The target is RlmN, a bacterial dual-specificity RNA methyltransferase, and the binder is a 66-residue minibinder.

Target sequence: MKEKCIFGPVQSRRLGMSLGINLTPYKTCSLDCAYCECGKTTDLTIIRKDYIPIEQVQKTLKRYSKSSLFRSKPPSCVTFAGFGEPTLHSGFGSIAQFVKKTFPDQHLVLITNGTLFPTHPELFQEVQPIDIILPSLDAGSEEIFKKIDRPHPSITLASLVDGLIQLRENYHGQIWLEVFIVEGINDSESELYLIRDAISRISPDRVQLNSLDRNPAEDWVNSTSPQRLIAIAEFLGAELLSKNSINIQVDALV

Starting design: EKLYKVRVNGESKILTAKEASEYLMDEFKDILEPALETFAFLIEEDDDDDESILSFVIQTIQFHQK

The site takes in the target's N-terminal stretch from M1 to R14, a nearby sheet and the loop bearing F83, a helix carrying R63 and Y64, and the C-terminal segment from N244 to L253. The binder pairs its first strand with that segment and lays two helices across the rest. All structures and binding effects described here are computed predictions, not measurements. Residues given by letter and number are the target's unless marked as the binder's, and mutated positions always belong to the binder.

The first mutant changes S to E at position 52, T to S at 60, F to H at 63 and Q to N at 65, all in the second helix. The serine touches K2 and K4, the threonine G8 and V10, the phenylalanine a pocket including F7, V10, S18 and T79, and the glutamine R13, N244 and I246. It would seem that these mutations leave predicted affinity higher, and this becomes the best design so far. The histidine stays in the pocket and hydrogen-bonds to S18, the asparagine adds a bond to E37, and the smaller serine keeps the bond to G8's backbone. The added polar contacts may explain the gain, though no mutation is isolated.

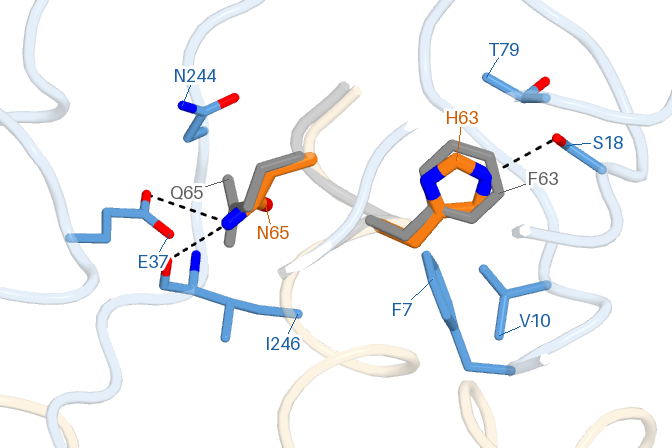
F to H at position 63 and Q to N at 65 among target F7, V10, S18, E37, T79, N244 and I246, with old side chains gray, new ones orange and target residues blue. The close-ups each come from a single predicted structure, whose polar contacts are dashed; the text follows the consensus of the predictions, so the two can differ.

Next come R to I at position 7, I to V at 31 and I to T at 58. The arginine pairs with Q249 through its backbone, while the isoleucines rest on I246 and on M1, F83 and V250, respectively. Modelled binding remains comparable, so the mutations are dropped. The valine only grazes the target and the threonine keeps just V250, but the strand pairing survives, presumably because it needs no particular side chain.

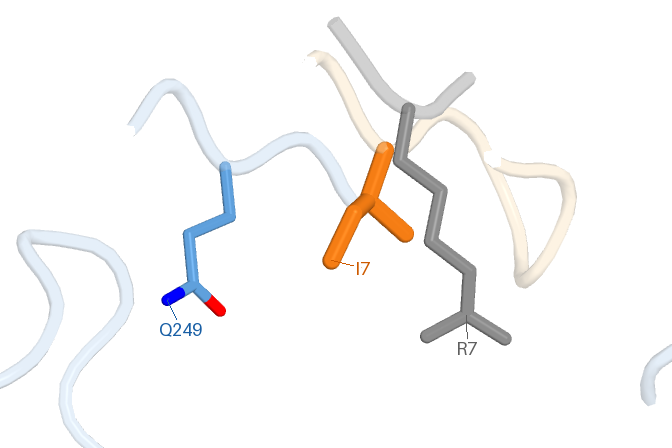
R to I at position 7, beside target Q249.

Another mutant has E to K at position 52, I to V at 58 and N to K at 65. The glutamate lies against K2, the isoleucine on its hydrophobic patch, and the asparagine bonds to R13, E37 and I246. The set appears to have no effect on predicted binding and is not kept. The lysine at 65 forms a salt bridge with E37, perhaps just replacing the earlier hydrogen bond, and the valine holds F83 and V250.

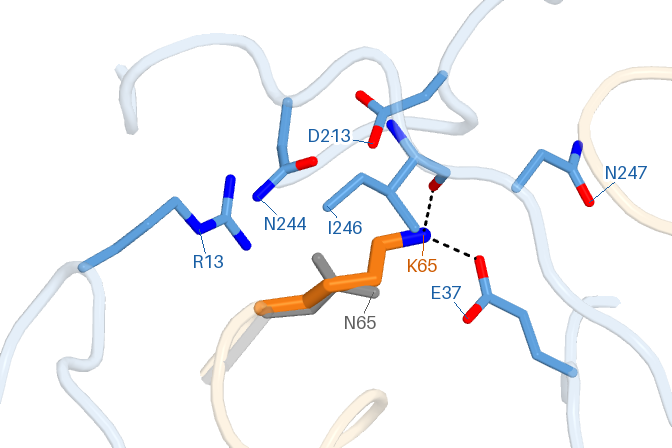
N to K at position 65, with target R13, E37, N244 and I246.

Then I goes to K at position 43, a first-helix residue with no lasting target contact, and K to R at 66, the terminal residue, which touches R14 and I111. Owing to this pair, the modelled complex strengthens, and the mutant becomes the best design so far. The arginine additionally packs against A81 and hydrogen-bonds to G82's backbone, while the new lysine only brushes R63. The guanidinium group, with its reach and extra donors, is the likelier cause, but it is not tested alone.

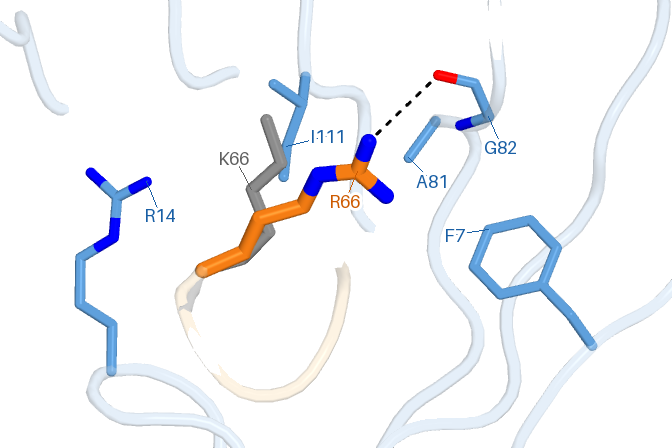
K to R at position 66, with target R14, A81, G82 and I111.

The following mutant takes A to Y at position 35 and E to P at 52. The alanine, in the first helix, sits against G8 and shares a backbone hydrogen bond with P9; the glutamate touches K2. Relative to the best design so far, it is predicted to bind far worse and is discarded. The tyrosine reaches V10, Q11 and M17, but the P9 bond disappears and binder P34 loses P9 and M17. The ring may prop the helix away from the loop, though proline could also disturb the second helix.

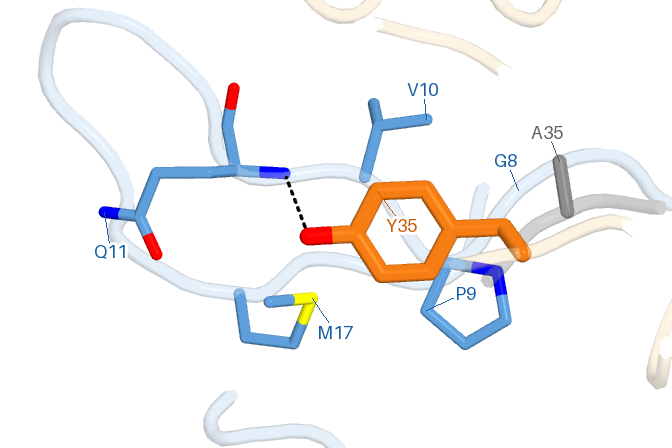
A to Y at position 35, with target G8, P9, V10, Q11 and M17.

Next are N to M at position 9, S to H at 55 and S to Q at 60. The asparagine bonds to N247, the serine at 55 touches M1 and F83, and the one at 60 bonds to G8's backbone. It would seem that predicted affinity ends up much lower, so none is retained. The histidine trades M1 for Y26, the glutamine adds F7, and the methionine keeps only the backbone pairing. Binder Y4 and E51 also lose M1, suggesting that larger side chains crowd the second helix's contact face.

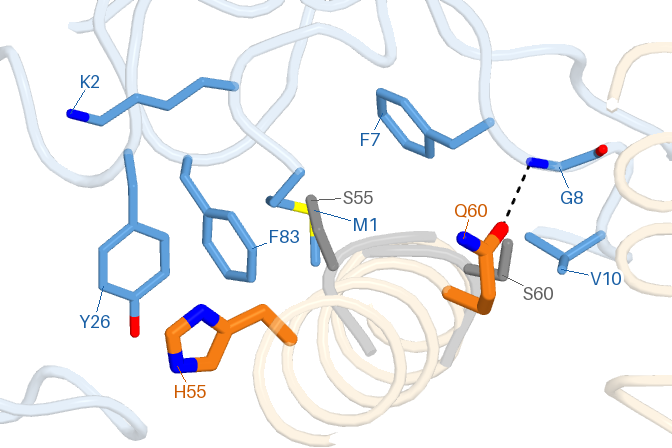
S to H at position 55 and S to Q at 60, with target M1, F7, G8, Y26 and F83.

Another mutant combines Y to F at position 4, K to N at 5 and E to A at 52. The tyrosine lies on M1, V250 and A252, the lysine pairs with D251 and touches L253, and the glutamate meets K2. Computed binding remains comparable, and the best design so far stands. All three replacements keep those contacts, so the hydroxyl and the two charges look dispensable.

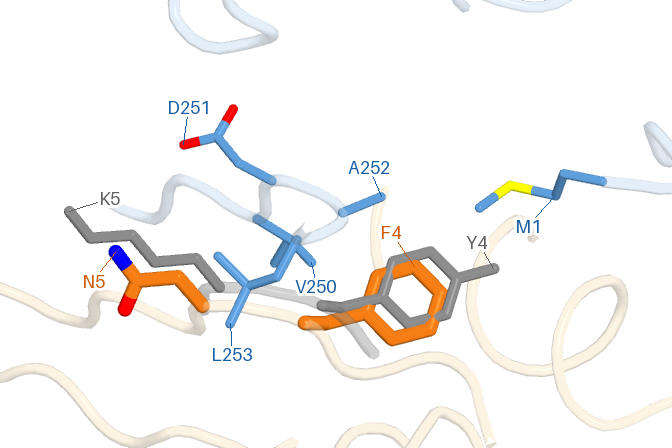
Y to F at position 4 and K to N at 5, with target M1, V250, D251, A252 and L253.

Y to F at position 4 returns with N to Y at 9, replacing the ring on M1, V250 and A252 and the amide bonded to N247. The pair appears to make no difference to predicted binding and is set aside. The phenylalanine exchanges M1 for D251. The new tyrosine touches I246 and preserves the backbone pairing with N247, which may matter more than the lost side-chain bond.

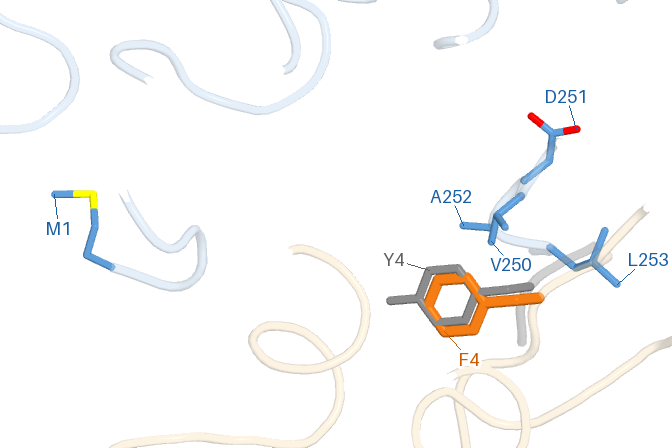
Y to F at position 4, with target M1, V250, D251, A252 and L253.

Then come E to A at position 52, I to V at 58 and Q to L at 59. The old residues touch K2, the M1, F83 and V250 patch, and F7, N22 and F83, respectively. With these mutations the modelled complex stays about as strong, and they are not adopted. The alanine scarcely reaches the target and the valine keeps only V250. The leucine retains the glutamine's partners and adds G82, so packing may count for more than polarity there.

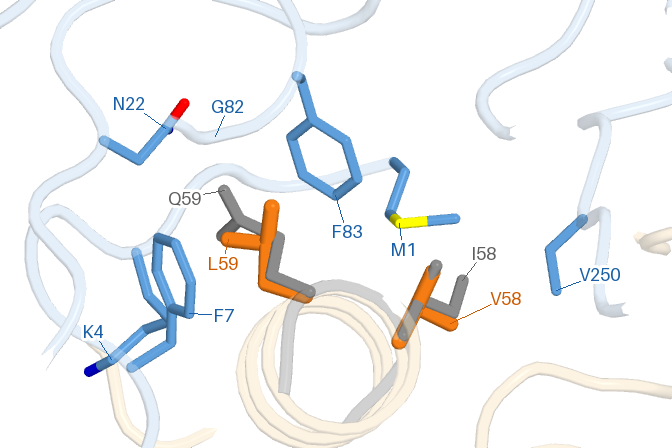
Q to L at position 59 and I to V at 58, with target M1, F7, N22, G82, F83 and V250.

In the first helix, I goes to W at position 31, F to K at 41 and E to A at 44. The isoleucine touches I246, the phenylalanine rests on S67 and bonds to R63 through its backbone, and the glutamate forms a salt bridge with R63. This mutant probably binds worse in the prediction than the best design so far, and is dropped. The tryptophan still meets I246, but the lysine shifts to L69 and the alanine makes no steady contact. Losing both links to R63, while adding positive charge nearby, is a plausible cause.

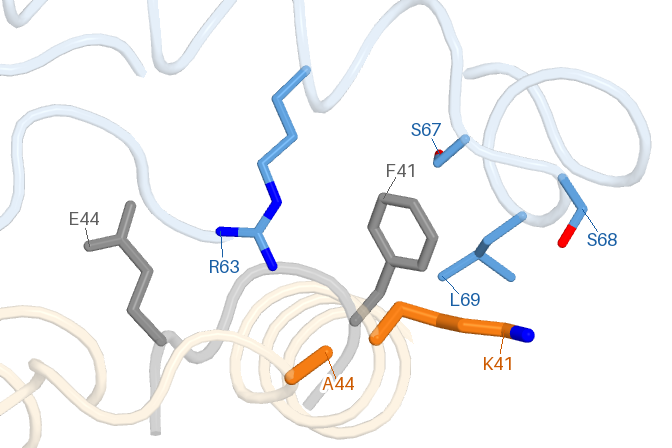
F to K at position 41 and E to A at 44, with target R63, S67, S68 and L69.

The next mutant has A to N at position 35, T to L at 38, K to W at 43 and I to V at 61. The alanine meets G8 and P9, the threonine P9 and Y64, the lysine faintly R63, and the isoleucine I248. It would seem that predicted affinity falls sharply, and the set is rejected. The leucine spreads over F7, G8, P9, Y64 and L69, the tryptophan finds K4 and the valine keeps I248. The asparagine bonds to G8, but the backbone bond to P9 is lost, as with tyrosine. Bulk near this loop is again suspect, although neither mutant isolates position 35.

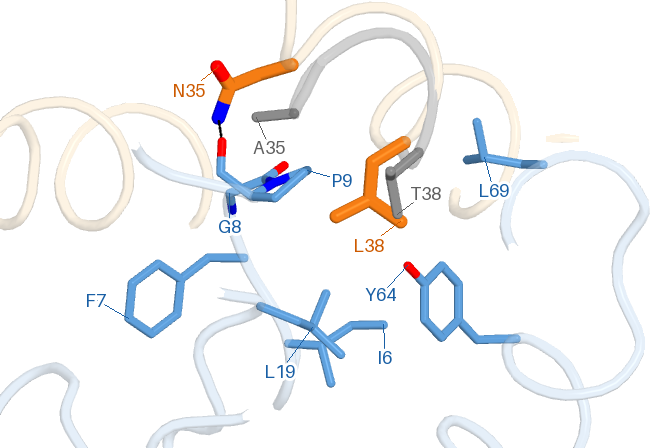
T to L at position 38 and A to N at 35, with target F7, G8, P9, Y64 and L69.

R to I at position 7 and N to Y at 9 now come together, replacing residues that pair with Q249 and N247. Predicted binding remains comparable, and neither is carried forward. Both backbone pairings persist and the isoleucine packs against Q249, consistent with an edge held mainly by its main chain.

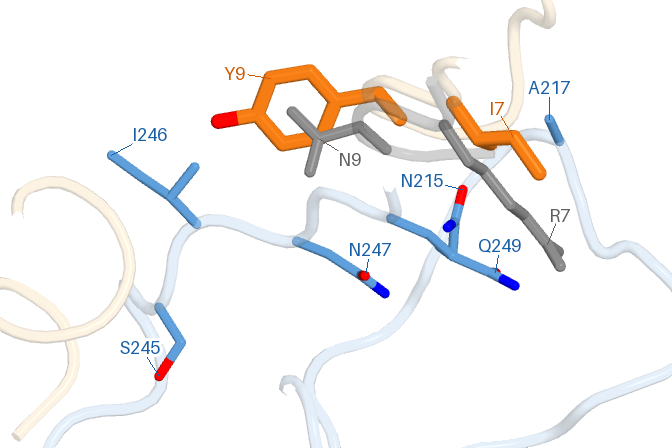
N to Y at position 9 and R to I at 7, with target I246, N247 and Q249.

Another mutant brings N to Q at position 9, P to I at 34, F to Y at 56 and N to E at 65. The old residues contact, in turn, N247; P9 and M17; K4, I6 and F7; and R13, N244 and I246. These mutations appear to leave computed binding unchanged and are not kept. The isoleucine adds K73, the tyrosine bonds to G8, and the glutamine and glutamate bond to S245's backbone. The contacts do not explain why these additions bring no gain.

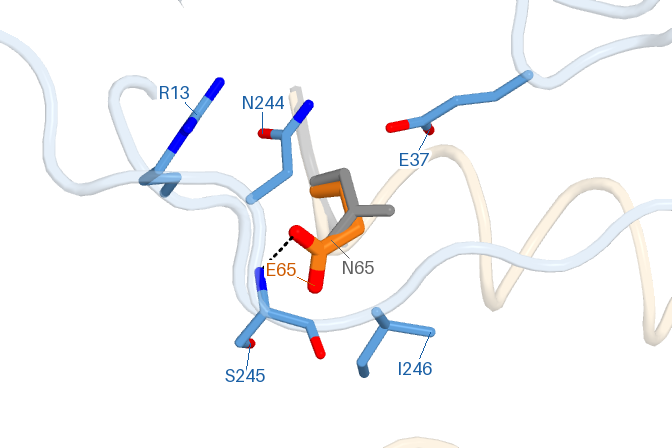
N to E at position 65, with target R13, E37, N244, S245 and I246.

Then K goes to R at position 5, R to K at 7, N to H at 9 and E to D at 52, where the partners are D251 and L253, Q249, N247 and K2. After these mutations the modelled complex holds as before, and the best design so far is unchanged. Each position keeps its partners, as might be expected of such mild substitutions.

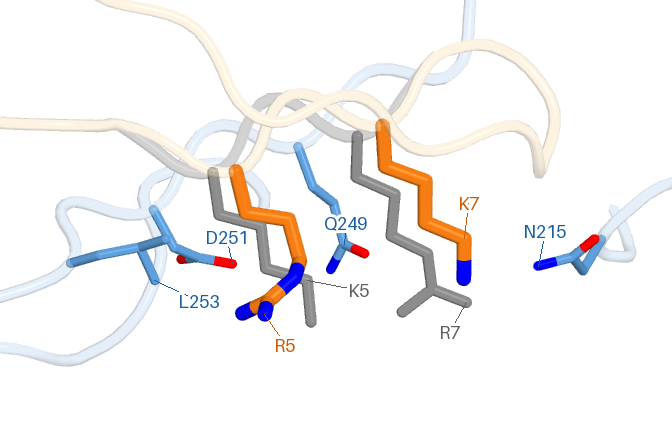
K to R at position 5 and R to K at 7, with target Q249, D251 and L253.

The next mutant has E to V at position 11, F to L at 39 and I to V at 58. The glutamate, in the second strand, has no stable target contact, the phenylalanine grazes K4 from the first helix, and the isoleucine touches M1, F83 and V250. Relative to the best design so far, it is predicted to bind better, and it is kept. Positions 11 and 39 make no steady contact, and the valine at 58 holds F83 and V250. Elsewhere, binder D46 gains a salt bridge with R63 and binder R7 a hydrogen bond to Q249. Valine at 58 also appears in two neutral mutants, so the gain may be indirect, perhaps through the binder's own packing.

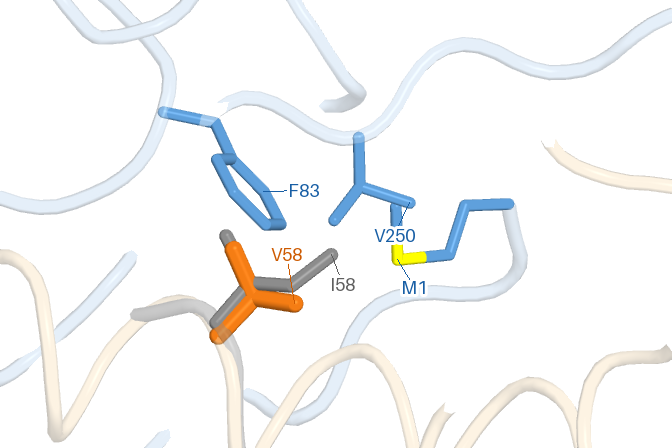
I to V at position 58, with target M1, F83 and V250.

This is the best design overall, with a confidently modelled interface and far better predicted binding than the start. It carries valine at 11 and 58, leucine at 39, lysine at 43, glutamate at 52, serine at 60, histidine at 63, asparagine at 65 and arginine at 66.

Final design: EKLYKVRVNGVSKILTAKEASEYLMDEFKDILEPALETLAFLKEEDDDDDEEILSFVVQSIQHHNR

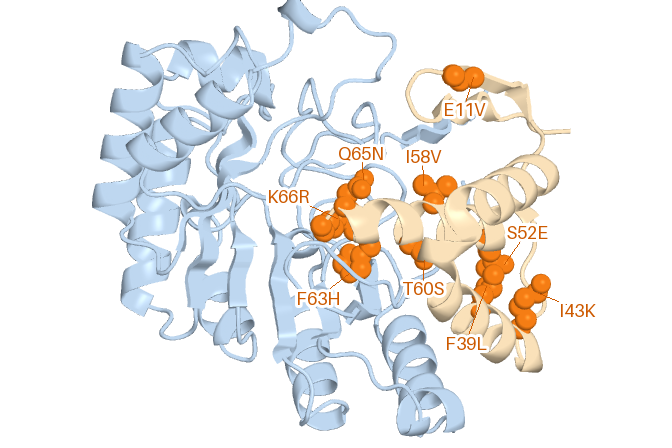
The whole final complex, with the target pale blue, the binder pale orange and side chains that differ from the start as orange spheres.

Against this target, the predictions favor a binder strand paired with N247 to L253 through positions 3, 5, 7 and 9, where the backbone matters most and side chains at 5, 7 and 9 can vary. They favor aromatic rings at 4 and 56, and modest aliphatic groups at 58 and 61 over V250 and I248. At the binder's C-terminal end, they favor histidine at 63 for S18, a polar residue at 65, and arginine at 66 reaching G82. The first helix does best with phenylalanine at 41 and acidic residues facing R63, while position 52 accepts varied charges.

The predictions favor keeping 35, 38, 55 and 60 small, where the helices run close to the target's N-terminal stretch. Bulk at these positions, proline at 52 and loss of the links to R63 are best avoided, though each warning rests on mutants with several mutations at once.